Researcher: How can a small protein grip a site that mixes exposed hydrocarbon, acidic side chains and a loop whose backbone offers hydrogen bonds? That is the problem posed by the divalent-cation tolerance protein CutA from Methanomicrobiales.

The target sequence is: MEKNKAGGAPEICVILSTVPPALSAALAKSLLEKNLAACVNITTVRSLYRWKGECCDDEEHLLIIKTRRVLADAVMQALREEHPYEVPEIIVLPVTAGHAPYLGWVHEETNGS

The starting minibinder is: GLTMSEITYLAARLFRGKFSRKEAQRFIRLFEERMEEFLRENGAEAFDDTARREAEMERIAREVFEEVLASR

Co-folded model of the target and the binder:
């Protein structure tokens, strides 16, 4: 039984990206205004990572971007064009199931432009 | 109308892809400090003209960017 597909409805995905805290709201708003995302959750994260031989420990914001699978490339390109980092975190996760009315809403909000 | 968050976002885009994570946070902190100082010294009317606002934002962003690079 298909959980988030009925009659050919597009698949939904989540895209994760981390950004400096000061930039998160504006970047999220940009994606929403372009109809590239239906929703962007923003949360504070503590990022520990190795970079050029050093162990780094920074505060960032994580963007949790909900959109249609067919828009994933466009979202990634928009993030690349606007992201301050040399090597930004941008990863795509497929949504394999979800609450059908919510997934339908994501489809509606990204298909009307 | 632009908020400081929106101004900072536009300034950071001038140098997109140019920063380590630490450099980006330093750029943002310095830029916002300098932009706030500029507005205190010149008043909000300094940004009534869109062209003047963009020129001053770019000048400050470039100065801060060069300062961040100098600390490499």
């Amino acid at each position: 039984m298909e959980k988030n597909k009925a009659g050919g409805a597009p698949e939904i995905c989540v895209i994760l990206s981390t950004v400096p805290p000061a930039l998160s709201a504006a970047l999220a708003k940009s994606l929403l205004e372009k109809n590239l995302a239906a929703c962007v959750n923003i949360t504070t994260v503590r990022s520990l990572y190795r970079w050029k031989g050093e162990c780094c420990d920074d505060e960032e914001h994580l963007l949790i971007i909900k959109t249609r699978r067919v828009l994933a490339d466009a979202v990634m390109q928009a993030l690349r064009e606007e992201h301050p980092y040399e090597v930004p975190e941008i990863i795509v996760l497929p949504v394999t199931a979800g609450h059908a009315p919510y997934l339908g809403w994501v489809h509606e909000e990204t298909n009307g432009s | 109308g632009l908020t400081m968050s929106e101004i900072t976002y536009l300034a950071a885009r001038l140098f997109r892809g140019k920063f380590s994570r630490k450099e980006a946070q330093r750029f943002i902190r310095l830029f916002e400090e300098r932009m706030e100082e500029f507005l205190r010294e010149n008043g909000a009317e300094a940004f009534d003209d869109t062209a003047r606002r963009e020129a001053e934002m770019e000048r400050i962003a470039r100065e801060v960017f060069e300062e961040v690079l100098a600390s490499r």

Modeller: All structures and binding effects here are computed, not measured. Initially, the binder's first helix lies against target Leu23, Ala26, Leu27 and Glu82. The following loop hydrogen-bonds to the backbone of target His83, Pro84 and Glu86, and the second helix reaches target Tyr49, Tyr85 and Asp58. Each design is made from the best so far, the reference, and compared with it.

Researcher: What does Y9G do in the binder's first helix?

Modeller: Predicted affinity decreases. Binder Tyr9 rests on target Ala26 and Leu27 and hydrogen-bonds to Glu82. With glycine, no reliable binding arrangement emerges, plausibly because the ring is gone and the helix is more flexible.

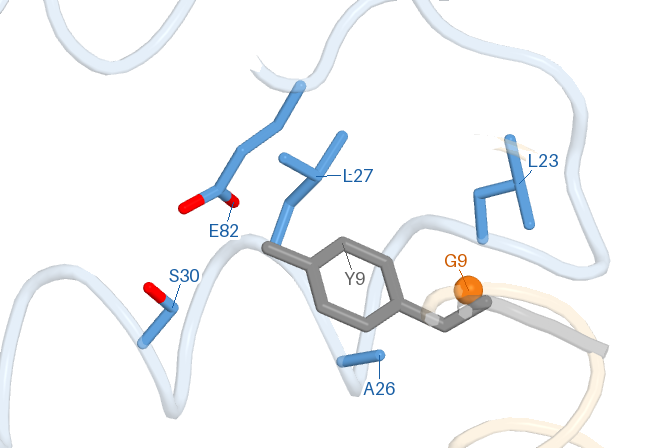
Y9G near target Ala26, Leu27 and Glu82, with the old side chain gray, the new orange and target residues blue. The close-ups each come from a single predicted structure, whose polar contacts are dashed; the text counts only contacts that most of the models share.

Researcher: And Y9F/R13K, in the same helix?

Modeller: This is a better predicted binder and becomes the reference. Binder Phe9 gives up the hydrogen bond but lies against target Ala26, Leu27 and Glu82. Binder Lys13 touches that glutamate, as arginine does, and adds a salt bridge. Either edit could supply the gain.

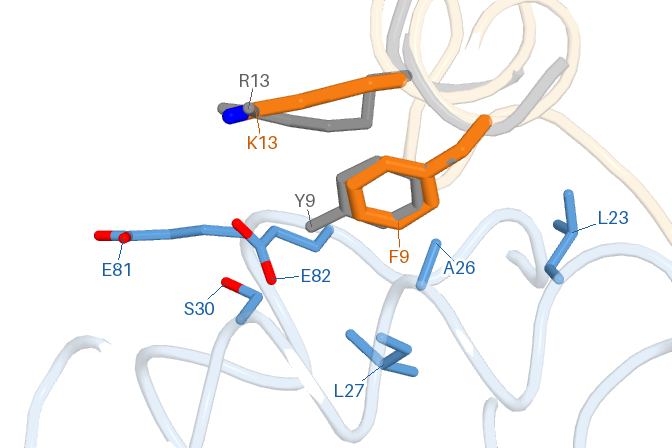
Y9F/R13K beside target Ala26, Leu27 and Glu82.

Researcher: What about R16P/R26E/E56A?

Modeller: Predicted affinity holds about level, so the reference stays. In the binder's loop, Arg16 leans on target Glu81 and hydrogen-bonds to its backbone, whereas proline only grazes that region. The other two positions have no lasting target contact, while binder Phe9 gains one with target Ser30.

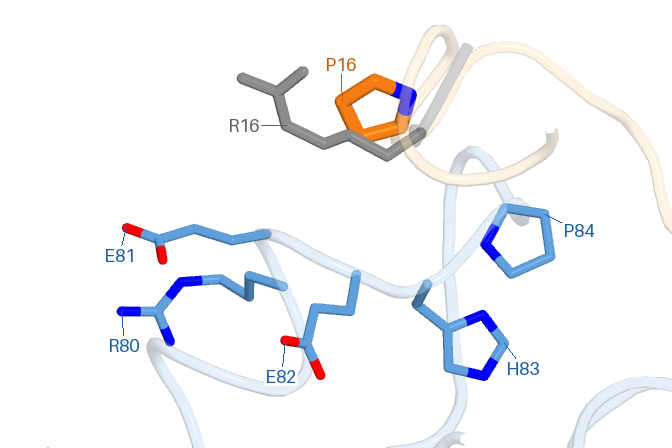
R16P beside target Arg80 through Pro84.

Researcher: How does R16A compare?

Modeller: Predicted affinity increases, and the edit is kept. Binder Ala16 sits against target Glu82, replacing arginine's contacts with Glu81. A methyl group may fit this corner without the cost of immobilizing a long side chain or the backbone constraints of proline.

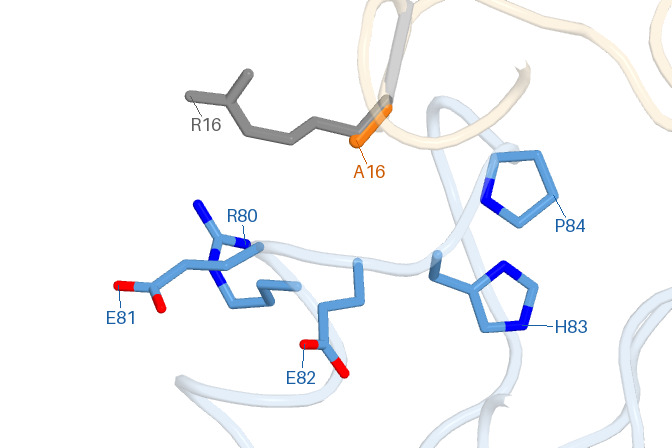
R16A near target Glu81 and Glu82.

Researcher: What follows from R21N in the second helix?

Modeller: It gives a poorer predicted binder. Both side chains lie against target Tyr49 and Tyr85, but asparagine swaps the salt bridge to target Glu60 for hydrogen bonds to Glu60 and Tyr49. These may not repay the cost of stripping water from the amide.

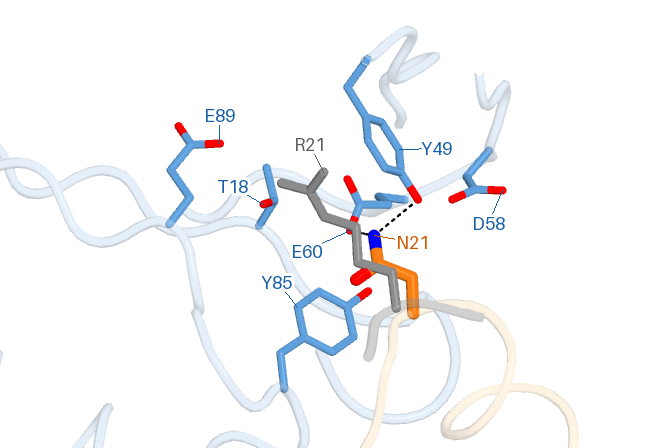
R21N among target Tyr49, Glu60 and Tyr85.

Researcher: And K13H/G17E/F19M?

Modeller: Predicted affinity decreases sharply. In the reference, binder Lys13 pairs with target Glu82, while binder Gly17 and Phe19 bond to the target loop's backbone. This design cannot be placed with confidence, and the three effects cannot be separated here.

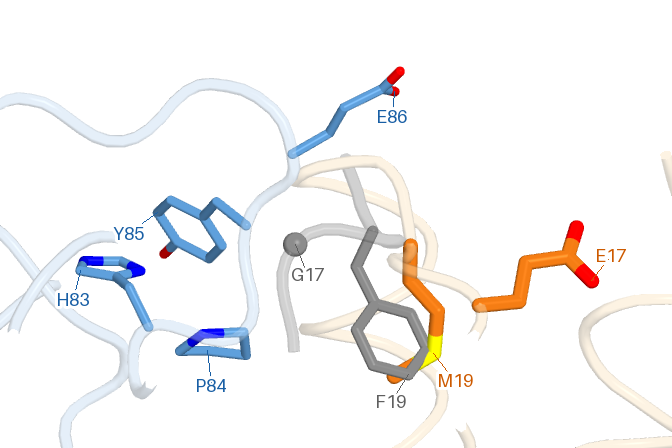
G17E/F19M alongside target His83 through Glu86.

Researcher: What happens with S5N/R21P/Q25R?

Modeller: Predicted affinity increases, and all three edits carry forward. Binder Arg25 forms a salt bridge with target Asp58, which glutamine only brushes, while binder Lys22 loses its own. Binder Pro21 gives up the bridge to target Glu60 but stays against Tyr85, so a charge here seems dispensable. Binder Asn5, like serine, makes only glancing contact, and binder Thr8 now meets target Leu23. No single edit can take the credit.

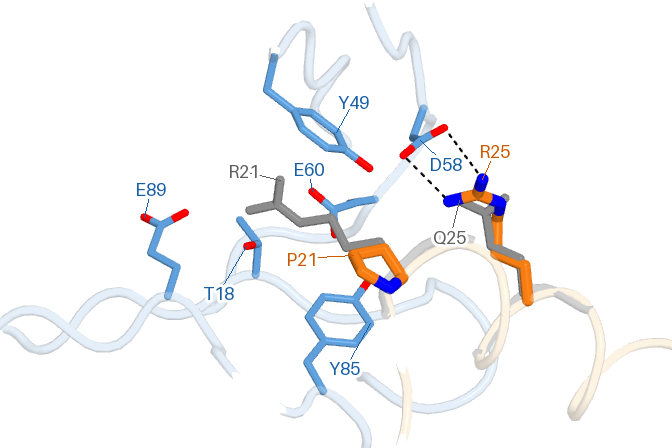
R21P/Q25R near target Tyr49, Asp58, Glu60 and Tyr85.

Researcher: How does L2I/E32Q fare?

Modeller: It is a better predicted binder and the new reference. Before and after, binder position 2 has no stable target partner and position 32 skims target Ala22. Binder Asn5 settles against that alanine, while binder Ala12 loses contact with target Leu23. These shifts do not clearly explain the gain.

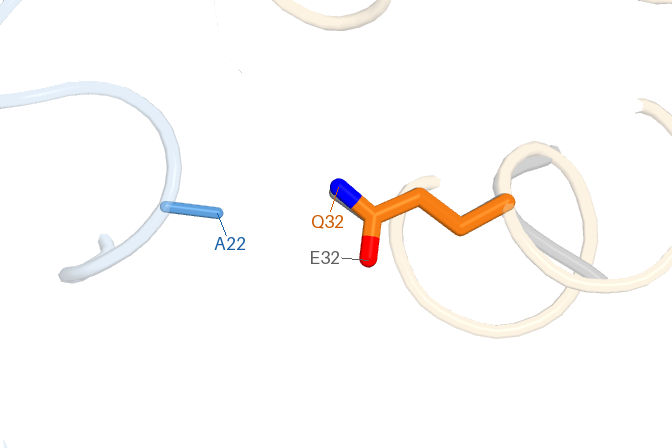
E32Q next to target Ala22.

Researcher: What about I7V/E37A?

Modeller: Predicted affinity barely moves, and the reference stands. Neither helical position engages the target consistently in either form, though binder Pro21 loses a contact that it makes with target Trp51 in the reference.

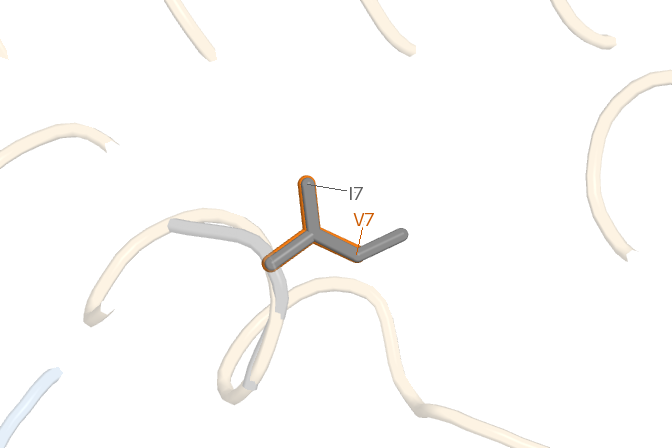
I7V, with no target residue near enough to draw.

Researcher: And G17E alone?

Modeller: The design is a far poorer predicted binder. Binder Gly17 makes backbone hydrogen bonds with target His83 and Pro84, and glutamate leaves no dependable arrangement. This close approach may need glycine's small size or unusual backbone angles. The edit could by itself account for the K13H/G17E/F19M result.

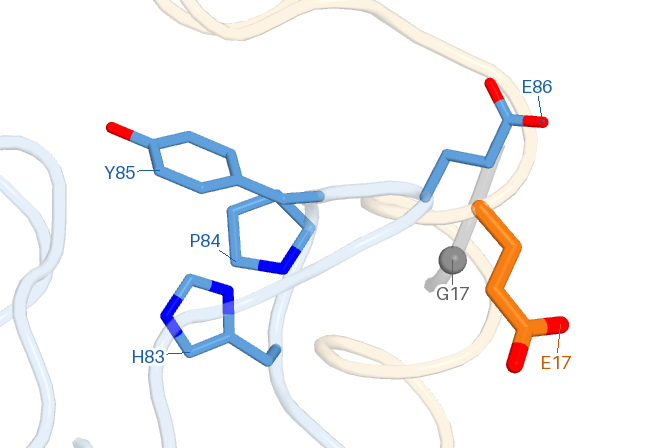
G17E laid onto the reference pose, beside target His83 and Pro84.

Researcher: What does E54D do in the binder's fourth helix?

Modeller: It leaves predicted affinity about the same and is not kept. The side chain shortens but retains its charge, and neither version holds a target contact.

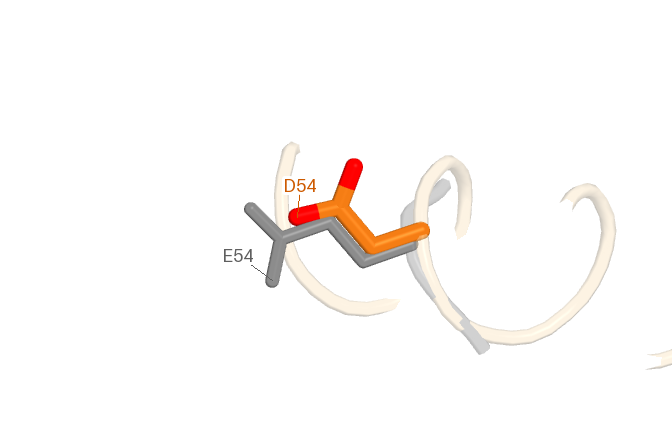
E54D, with no target residue within drawing distance.

Researcher: And K18S/F47Q/S71A?

Modeller: This is a comparable predicted binder, so the reference remains. Binder Ser18 preserves lysine's hydrogen bond to target Pro84, which runs between backbones. The edits in the third and fourth helices involve no persistent target contacts.

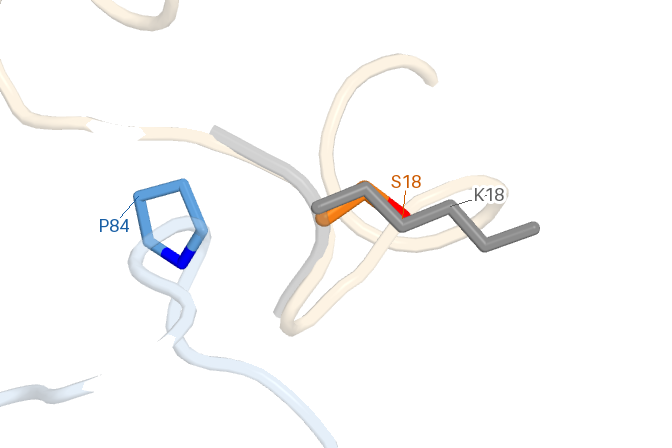
K18S beside target Pro84.

Researcher: What about K18S/R26E?

Modeller: Predicted affinity is essentially unchanged, and neither edit is adopted. The backbone bond to target Pro84 survives, and the charge reversal falls at a binder position without a regular target partner.

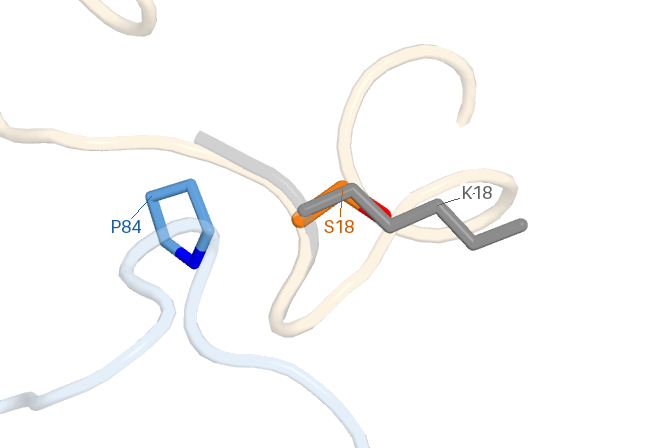
K18S in this design, with target Pro84.

Researcher: How does T8Q/K13T/A16G fare?

Modeller: There is a large decrease in predicted affinity. In the reference, binder Thr8 touches target Leu23, while binder Lys13 and Ala16 hold target Glu82. The edited binder has no trustworthy placement. Added bulk, lost charge or a looser loop could each contribute.

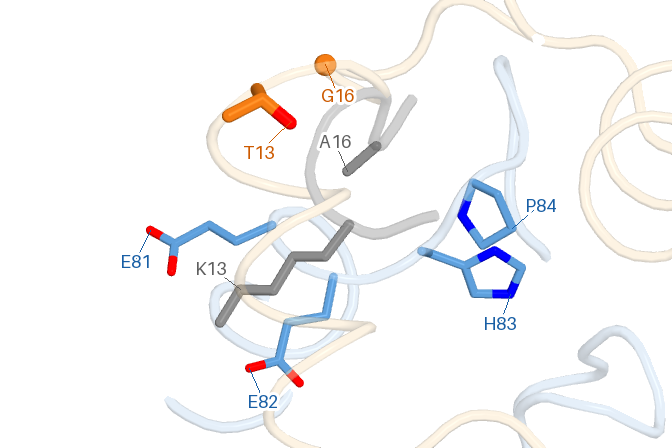
K13T/A16G near target Glu81 through Pro84.

Researcher: And K18N?

Modeller: Predicted affinity decreases steeply. Lysine and serine both support the backbone bond to target Pro84, yet asparagine yields no convincing complex. Its different backbone preferences might reshape the binder's loop, but the contacts do not settle the cause.

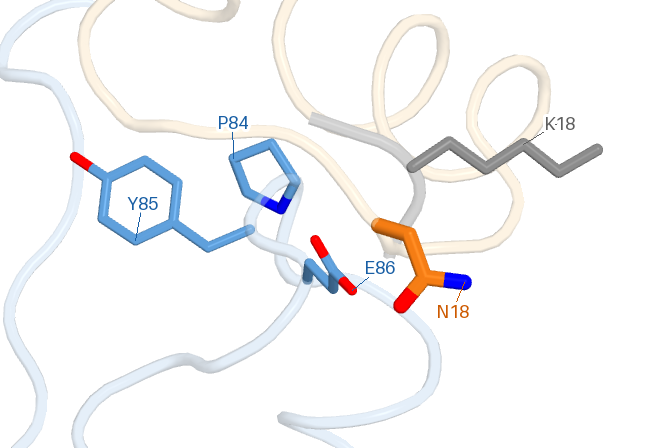
K18N laid onto the reference pose, near target Pro84, Tyr85 and Glu86.

Researcher: What comes of F9L/K13R?

Modeller: It is a much poorer predicted binder. Binder Leu9 keeps target Ala26 and Leu27 and adds Leu23, but loses Glu82. Binder Arg13 retains lysine's packing and salt bridge with that glutamate, and binder Lys22 gains a bridge to target Glu54. Losing the broad aromatic face is a plausible cause, although neither edit is isolated.

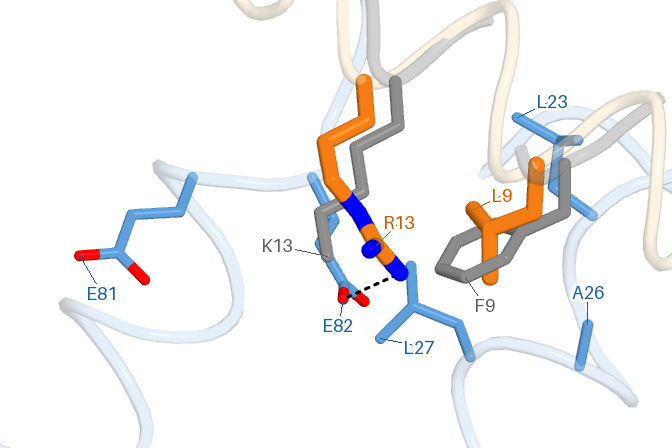
F9L/K13R beside target Leu23, Ala26, Leu27 and Glu82.

Researcher: And V68I, in the fourth helix?

Modeller: Predicted affinity stays much the same, and the reference is retained. Neither side chain has a sustained contact with the target.

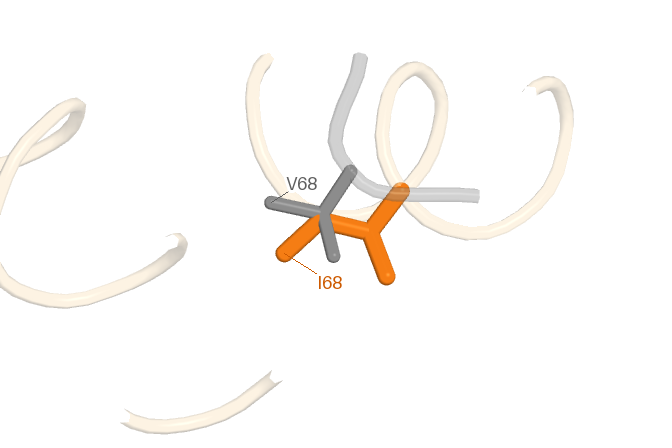
V68I, with no target residue close enough to show.

Researcher: Which design is best overall?

Modeller: The one carrying L2I/S5N/Y9F/R13K/R16A/R21P/Q25R/E32Q. It is a far better predicted binder than the start, with a confidently modelled interface.

Its sequence is: GITMNEITFLAAKLFAGKFSPKEARRFIRLFQERMEEFLRENGAEAFDDTARREAEMERIAREVFEEVLASR

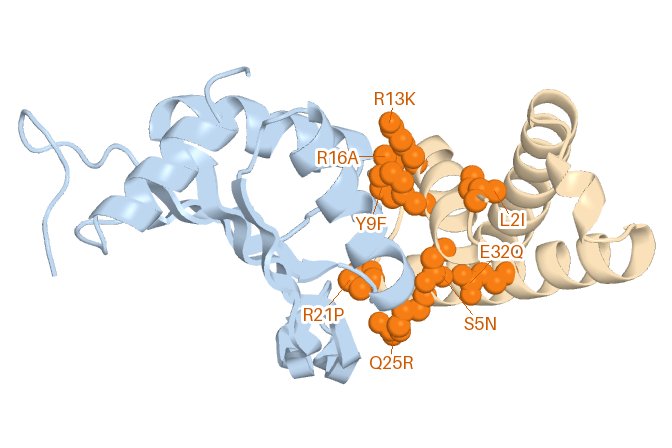
The final complex, with the target pale blue, the binder pale orange and side chains that differ from the start as orange spheres.

Researcher: So what does this target want from a binder?

Modeller: The predictions favor a binder loop whose positions 17 to 19 pair with the backbone of target His83, Pro84 and Glu86. That loop does best with a compact alanine at 16, glycine at 17, and lysine or serine at 18, while its Phe19 rests on target Pro84.

In the binder's first helix, they favor an aromatic ring at 9 over target Ala26 and Leu27, together with a positive lysine at 13 for target Glu82. Binder Thr8 and Ile28 cover target Leu23. In the second helix, nonpolar Pro21 meets target Tyr49, Trp51 and Tyr85, and binder Arg25 complements target Asp58, though both are supported only as part of a combined edit.

The predictions argue against glycine at binder position 9, glutamate at 17 and asparagine at 18, and against the combinations F9L/K13R and T8Q/K13T/A16G. Even where a residue binds through its backbone, its side chain can strongly alter predicted affinity.